# Recognition of a HigA antitoxin by a nanobody

The target is a HigA family protein from Pseudomonadota, the antidote of a bacterial toxin–antitoxin module.

Target sequence: MRTLGYVTPGDVLREEFLEPLAISGRQLARDIGVAPNRISQLLKGERSVTAETALLLAKRFETSPEFWLNLQNSHDLEKARDKLSASGLSFPEWGPHSSVL

Starting nanobody: EVQLVESGGGLVQAGDSLRLSCTASGRTSSSDVMAWFRQAPGKEREFVSVILLRTGLGDYADSVRGRFSISADSAKNTVYLQMNSLKPEDTAVYYCAVRPKGEDPALYRSSAYGHWGQGTQVTVSS

The two are predicted to dock like this:
């Protein structure tokens, strides 16, 4: 089962970056010059990654900005697929390694 | 102890494609990060691509963006690097590496990776 599609960019930020580096959300906010509430909401999945936020995170963690935006897009597609599937729609396989839900 | 085995290298002409594989044995987890690095003769090892196994999403060095694609097959414990539109400057030994959970998240730096394969040669002639 691939319900991992509810992984938010905030989940990745917390688990793959902040926790391994022992960086708090408040420390990240200071490091990139944004209000702590923006980071808090991102970590909670209540705020989407914008282009500005993607650039700031990319600079801080030495990723591409597209890395963060693609995480957002992947999350949004999985969420939308789940919602539409619950209403009775089905979708084709989109790639050679995709599996049916 | 994790062991990594690369395969799929070879000699090709400019414009050709190759697909590299990296198969992991031993302990790995879905929270691990896997990457490809390359080293040309006389140069330092450089970052090529990285994949977050948890999401299947990857990132790339600017020099390969748009030409290379990284993916994973968790059922086979294998990471792939699809290399399209190869150029002579892509000639190098390609290394697969893994960064276990809790390690330095400097995704682009070889020093952040603790386990390496022995490498596979890719040679692109014009």
């Amino acid at each position: 089962m691939r319900t991992l599609g509810y992984v938010t960019p905030g989940d990745v930020l917390r688990e793959e970056f902040l926790e391994p580096l022992a960086i708090s959300g408040r420390q990240l906010a200071r490091d990139i010059g944004v209000a702590p509430n923006r980071i808090s909401q991102l970590l909670k999945g209540e705020r989407s990654v914008t282009a500005e936020t993607a650039l700031l995170l990319a600079k801080r963690f030495e990723t591409s900005p597209e890395f963060w935006l693609n995480l957002q897009n992947s999350h949004d597609l999985e969420k939308a697929r789940d919602k539409l599937s619950a209403s009775g729609l089905s979708f084709p396989e989109w790639g050679p390694h995709s599996s049916v839900l | 102890e994790v062991q990594l085995v690369e395969s799929g290298g070879g000699l090709v002409q400019a414009g050709d494609s190759l697909r590299l594989s990296c198969t992991a044995s031993g302990r790995t987890s879905s929270s691990d990060v896997m990457a490809w690095f390359r080293q040309a003769p006389g140069k330092e090892r450089e970052f090529v691509s990285v994949i977050l196994l948890r999401t299947g999403l990857g990132d790339y060095a600017d020099s390969v963006r748009g030409r290379f694609s990284i993916s994973a097959d968790s059922a086979k414990n294998t990471v792939y690097l699809q290399m399209n539109s190869l150029k002579p400057e892509d000639t190098a030994v390609y290394y697969c590496a893994v960064r276990p959970k809790g390690e330095d998240p400097a995704l682009y730096r070889s020093s952040a990776y603790g386990h390496w394969g022995q490498g596979t040669q890719v040679t692109v002639s014009s």

The site is mostly helical. It combines nonpolar residues (Val12, Phe17, Pro20, Leu21, Phe67, Leu71) with acidic Glu15 and Glu16, while loops contribute Val7, Glu62, Thr63 and Ser64.

Each variant carries one nanobody mutation and is compared with the parent, the best design so far. Numbering is sequential along each chain and follows no antibody scheme. All structures and outcomes are computed, and none is confirmed by experiment.

## Aspartate 104 to threonine

Asp104, in CDR3, makes no steady contact with the target. With threonine here, predicted association is on par with the parent's, and the parent stays. Thr104 finds no lasting partner either, and removing the charge brings no evident gain.

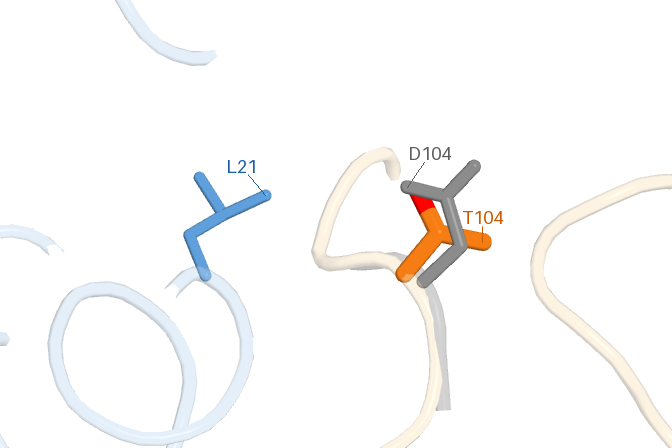
Aspartate 104 to threonine near target Leu21, with the old side chain gray, the new one orange and target residues blue. In every panel, a dashed line is a polar contact in that particular model; the text goes by what most predictions agree on, which may be fewer bonds.

## Leucine 107 to glycine

Leu107, in CDR3, rests against the target's Phe17. The glycine variant's predicted affinity is lower than the parent's. The model cannot place it confidently, suggesting that the leucine's nonpolar contact helps anchor the loop.

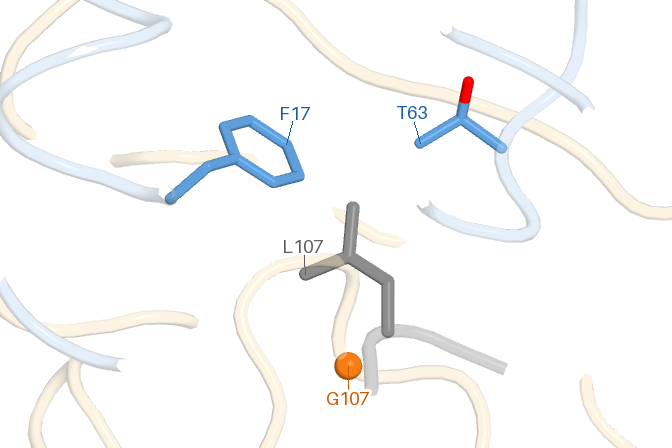
Leucine 107 to glycine, with target Phe17 and Thr63.

## Aspartate 104 to serine

The unengaged Asp104 now becomes serine. This mutation appears highly beneficial to predicted binding, and the variant becomes the parent. Ser104 only grazes the target's Glu16 and Pro20, but the nanobody's Gly102 gains a backbone hydrogen bond to Glu16. A small, unbranched side chain may let the loop settle closer.

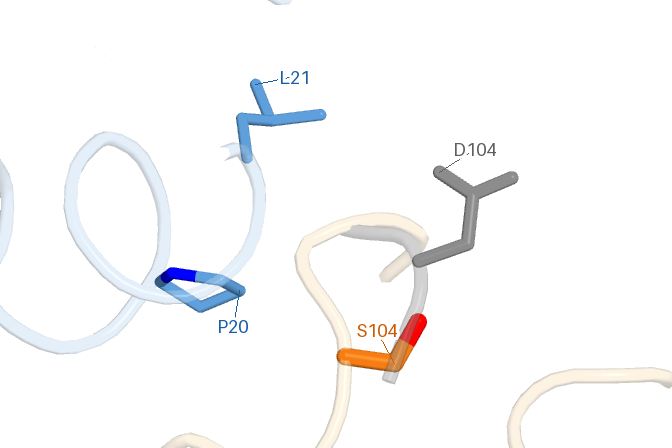
Aspartate 104 to serine, with target Pro20 and Leu21.

## Serine 104 to valine

Ser104 lightly touches the target's Glu16 and Pro20. Judged against the parent, the valine variant's modelled hold is far looser. Val104 has no steady contact. Like threonine, valine branches at its β-carbon, which may hinder the loop shape that serine allows.

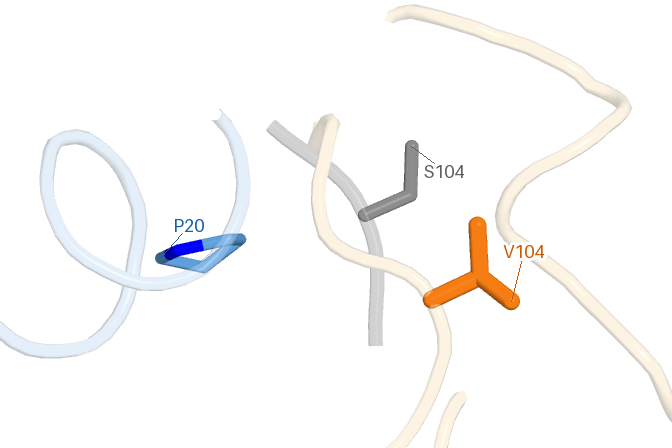
Serine 104 to valine, with target Pro20.

## Leucine 57 to phenylalanine

Leu57, in CDR2, lies against the target's Asn70, Leu71 and Ser74. With phenylalanine installed, the nanobody is expected to be a far inferior binder. The ring reaches target Phe67, but the pose shifts: nanobody Arg54, Lys101 and Gly102 lose contacts with Val7, Glu15 and Glu16, respectively. The ring is probably too bulky for the original fit.

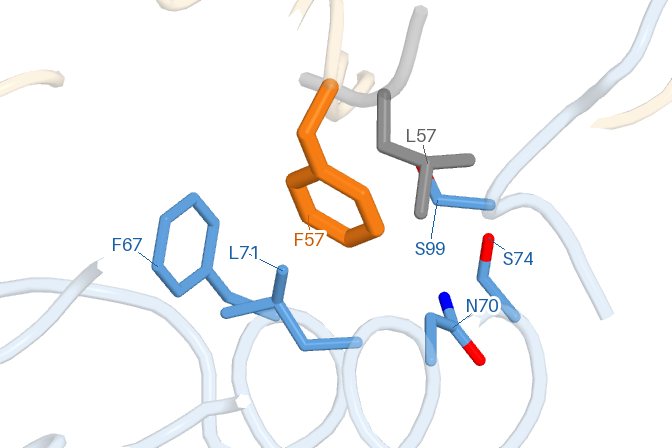
Leucine 57 to phenylalanine, with target Phe67, Asn70, Leu71 and Ser74.

## Glycine 58 to leucine

Gly58, in CDR2, just brushes the target's Phe67. With leucine here, predicted association is strongly disfavored relative to the parent. No reliable pose emerges. The position may lack room for a side chain, or need backbone angles that glycine adopts most easily.

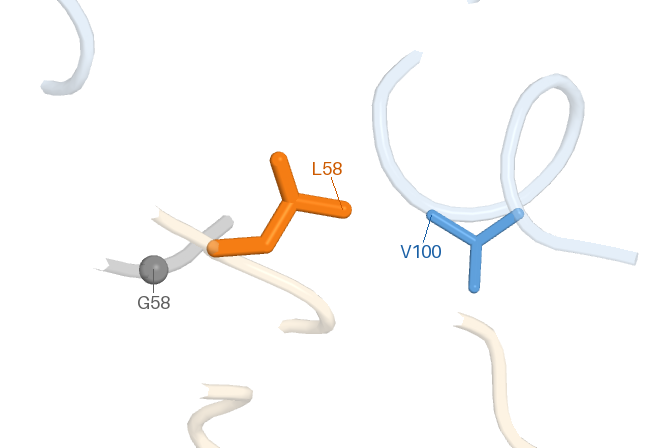
Glycine 58 to leucine, with target Val100.

## Proline 105 to leucine

Pro105, in CDR3, nestles against the target's Phe17, Pro20 and Leu21. The leucine variant's computed affinity is lower than the parent's. Leu105 only skims Pro20 and Leu21, and nanobody Gly102 loses its hydrogen bond to Glu16. The longer side chain may hold the loop off the surface.

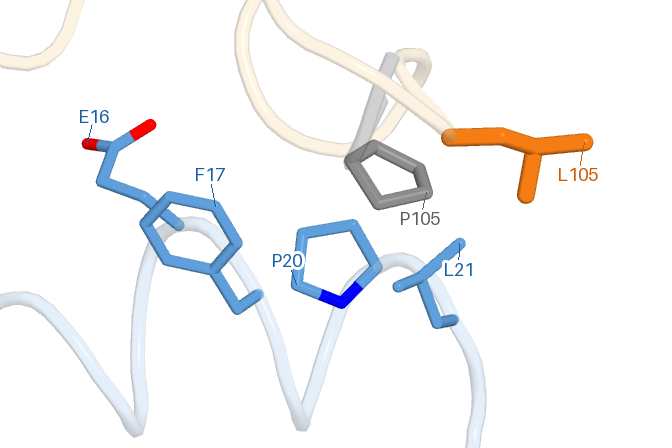
Proline 105 to leucine, with target Glu16, Phe17, Pro20 and Leu21.

## Leucine 57 to isoleucine

Leu57, beside the target's Asn70, Leu71 and Ser74, is exchanged for its isomer. Isoleucine appears beneficial to predicted binding and is carried forward. It touches the same three residues, so the contacts do not explain the gain, though its different branching may fit more snugly.

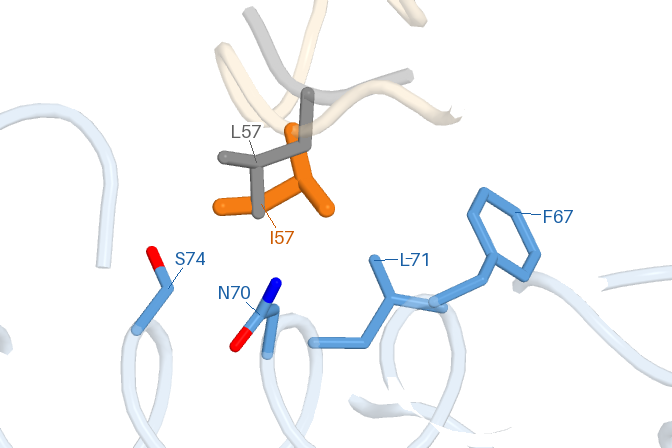
Leucine 57 to isoleucine, with target Phe67, Asn70, Leu71 and Ser74.

## Leucine 52 to glycine

Leu52, in CDR2, sits against the target's Val12 and Phe67. The glycine variant's predicted hold is much looser than the parent's. Its position on the target becomes uncertain, probably because the mutation leaves a gap in a central hydrophobic contact.

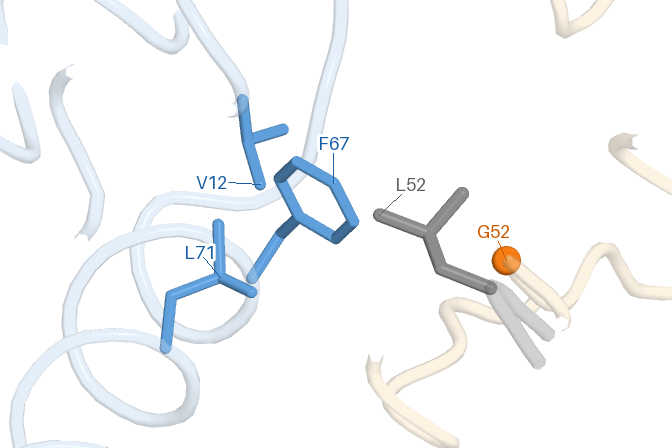
Leucine 52 to glycine, with target Val12, Phe67 and Leu71.

## Aspartate 59 to asparagine

Asp59, in CDR2, hydrogen-bonds to the backbone and side chain of the target's Ser64 and touches Phe67. With asparagine installed, the nanobody is predicted to bind far more weakly. The model finds no convincing arrangement. Asparagine keeps the size but loses the charge and trades an acceptor oxygen for a donor group, so Ser64 probably needs the carboxylate.

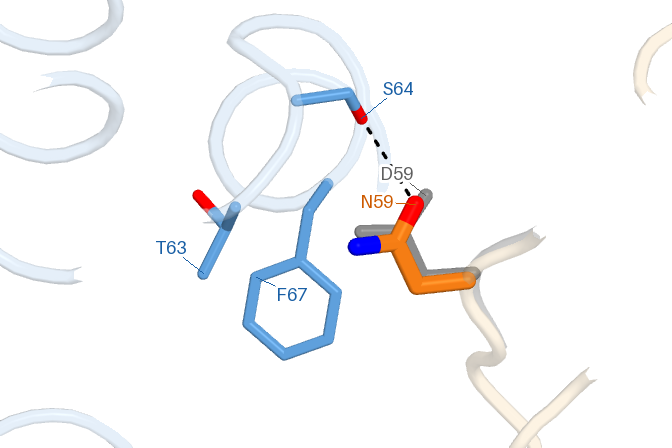
Aspartate 59 to asparagine, with target Thr63, Ser64 and Phe67.

## Proline 105 to glycine

Pro105 still contacts the target's Phe17, Pro20 and Leu21. With glycine here, modelled association is favored over the parent's, and this variant takes its place. Gly105 forms a backbone-to-backbone hydrogen bond with Pro20. Elsewhere in the nanobody, Ile57, Lys101 and Tyr108 gain packing against Phe67, Glu15 and Phe17, respectively, although Gly102 loses its bond to Glu16. Glycine has the backbone NH that proline lacks and, unlike leucine, probably lets it approach closely enough to bond.

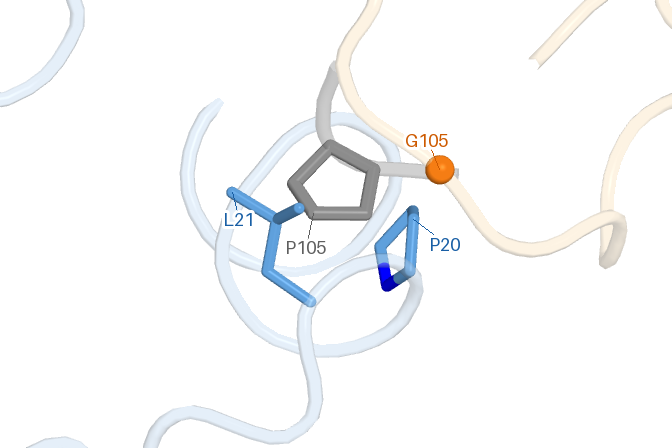
Proline 105 to glycine near target Pro20 and Leu21, with the old binder laid onto the new pose.

## Tyrosine 108 to threonine

Tyr108, in CDR3, leans on the target's Phe17 and Thr63. The threonine variant's predicted affinity is about the same as the parent's, so tyrosine stays. Thr108 has no steady contact, and nanobody Lys101 stops packing against Glu15. These contacts evidently contribute little.

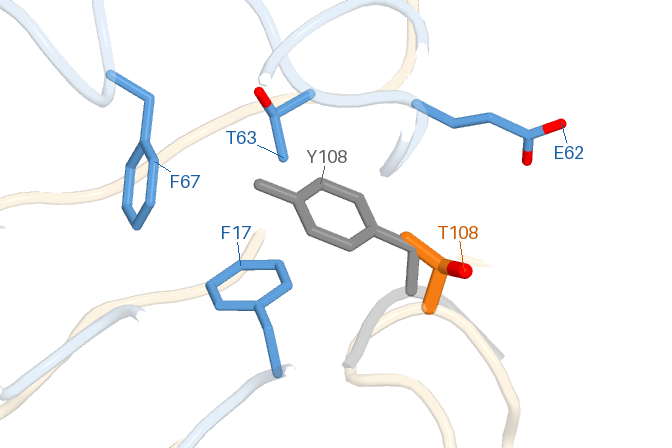
Tyrosine 108 to threonine, with target Phe17, Glu62, Thr63 and Phe67.

## Valine 33 to tryptophan

Val33, in CDR1, makes marginal contact with the target's Glu16. Tryptophan appears detrimental to predicted binding. It hydrogen-bonds to Glu16 and packs against Glu16, Phe17 and Phe67. However, nanobody Leu52 trades Phe67 for Glu16, Arg54 leaves Val7, and Arg99 loses its salt bridge to Glu16. The large ring seems to displace contacts worth more than its own.

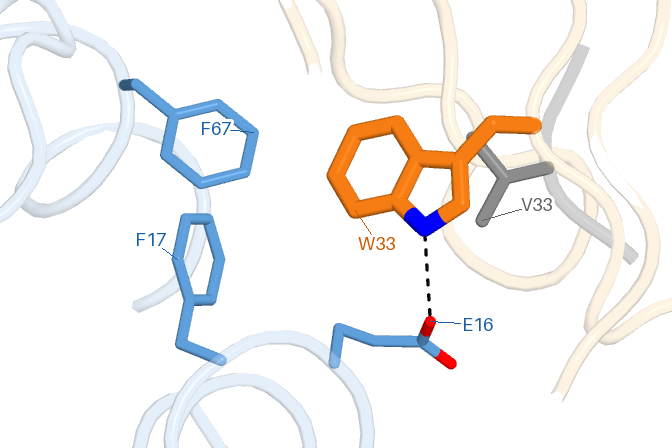
Valine 33 to tryptophan, with target Glu16, Phe17 and Phe67.

## Isoleucine 57 to arginine

Ile57 covers the target's Phe67, Asn70, Leu71 and Ser74. The arginine variant's computed hold is looser than the parent's. Arg57 hydrogen-bonds to Ser74 but packs only against Leu71. An exposed hydrogen bond probably cannot repay the loss of compact nonpolar packing.

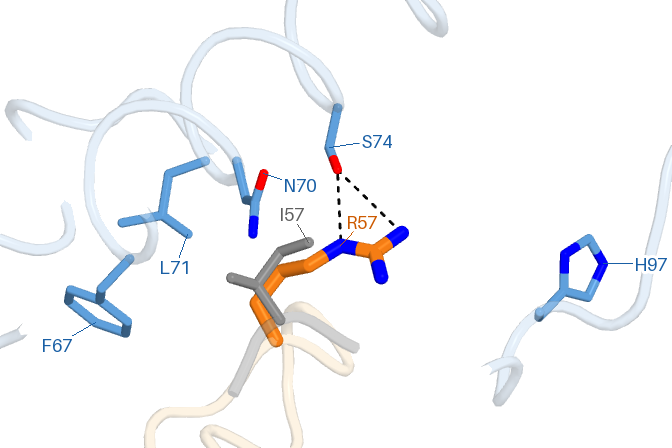
Isoleucine 57 to arginine, with target Phe67, Asn70, Leu71 and Ser74.

## Arginine 99 to histidine

Arg99, in CDR3, forms a salt bridge with the target's Glu16. With histidine installed, the nanobody is expected to be an inferior binder. His99 makes no steady contact, and the bond from nanobody Gly105 to Pro20 disappears too. Shorter and mostly uncharged, histidine probably cannot tether the loop to the glutamate.

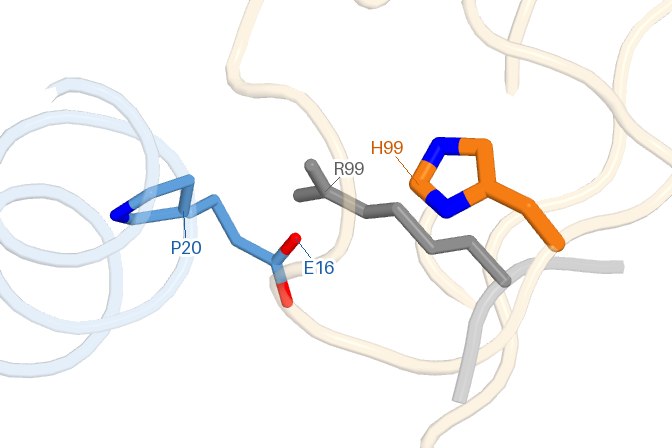
Arginine 99 to histidine, with target Glu16 and Pro20.

## Tyrosine 108 to methionine

Tyr108, against the target's Phe17 and Thr63, now becomes methionine. Predicted association is on par with that of the parent, which is retained. Met108 keeps only the Thr63 contact, and nanobody Lys101 again loses its packing against Glu15. As with threonine, the aromatic ring seems dispensable.

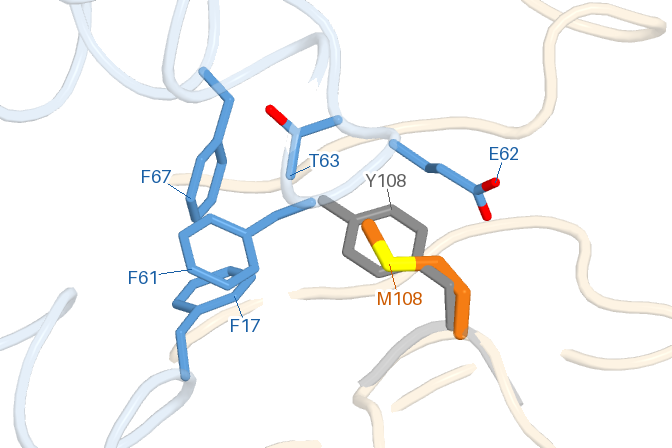
Tyrosine 108 to methionine, with target Phe17, Glu62, Thr63 and Phe67.

## Aspartate 59 to tyrosine

Asp59 holds the target's Ser64 through hydrogen bonds and touches Phe67. The tyrosine variant's predicted affinity is far below the parent's, and it cannot be placed with confidence. Since even asparagine falls short, losing the carboxylate may be explanation enough, with bulk a possible further penalty.

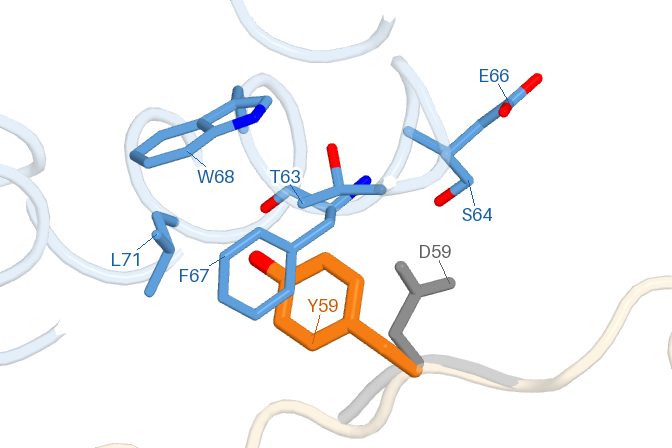
Aspartate 59 to tyrosine near target Thr63, Ser64 and Phe67, with the variant laid onto the earlier design's pose.

## Glycine 58 to isoleucine

Gly58 has only its faint contact with the target's Phe67. Isoleucine appears severely detrimental to predicted binding. Ile58 touches Phe67 just as lightly, while nanobody Arg54 loses a salt bridge to Glu16. Together with the leucine result, this suggests that a bulky side chain here disturbs CDR2.

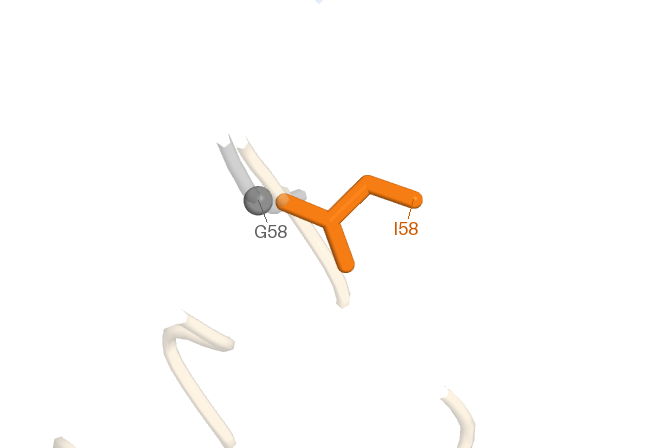
Glycine 58 to isoleucine, with no target residue close enough to be drawn.

## The resulting design

The best design carries three mutations: aspartate 104 to serine, leucine 57 to isoleucine and proline 105 to glycine. It is predicted to bind far better than the starting nanobody, through a confidently modelled interface.

Final nanobody: EVQLVESGGGLVQAGDSLRLSCTASGRTSSSDVMAWFRQAPGKEREFVSVILLRTGIGDYADSVRGRFSISADSAKNTVYLQMNSLKPEDTAVYYCAVRPKGESGALYRSSAYGHWGQGTQVTVSS

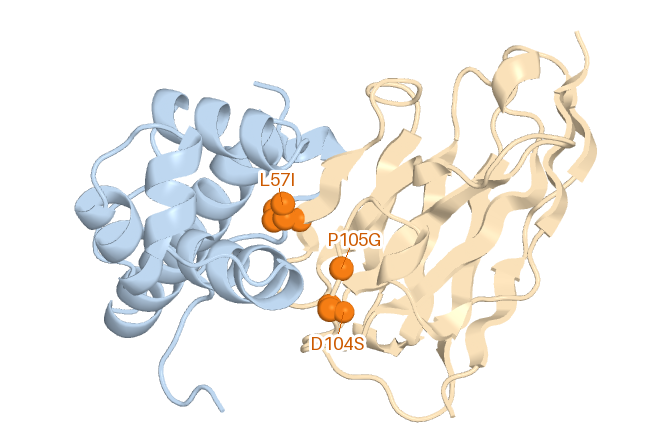
The whole final complex, with the target pale blue, the nanobody pale orange and the side chains that differ from the start as orange spheres.

## What the target asks of a binder

The predictions favor medium-sized aliphatic side chains on the target's nonpolar surface: Leu52 against Val12 and Phe67, Ile57 against Phe67 and Leu71, and Leu107 against Phe17. They also favor two charged anchors, the nanobody's Asp59 for target Ser64 and its Arg99 for target Glu16. Nanobody Arg54 and Lys101 add salt bridges to the Glu15–Glu16 patch, though neither is tested by mutation.

Elsewhere in the nanobody, small residues fare best: glycine at 58, serine at 104, and glycine at 105, whose backbone bonds to target Pro20. Position 108 tolerates both threonine and methionine.

The predictions disfavor removing the leucine anchors, replacing either charged anchor, large rings at 33 or 57, arginine at 57, β-branching at 104, and bulk at 58 or 105. New contacts seem to help only when the main anchors stay in place.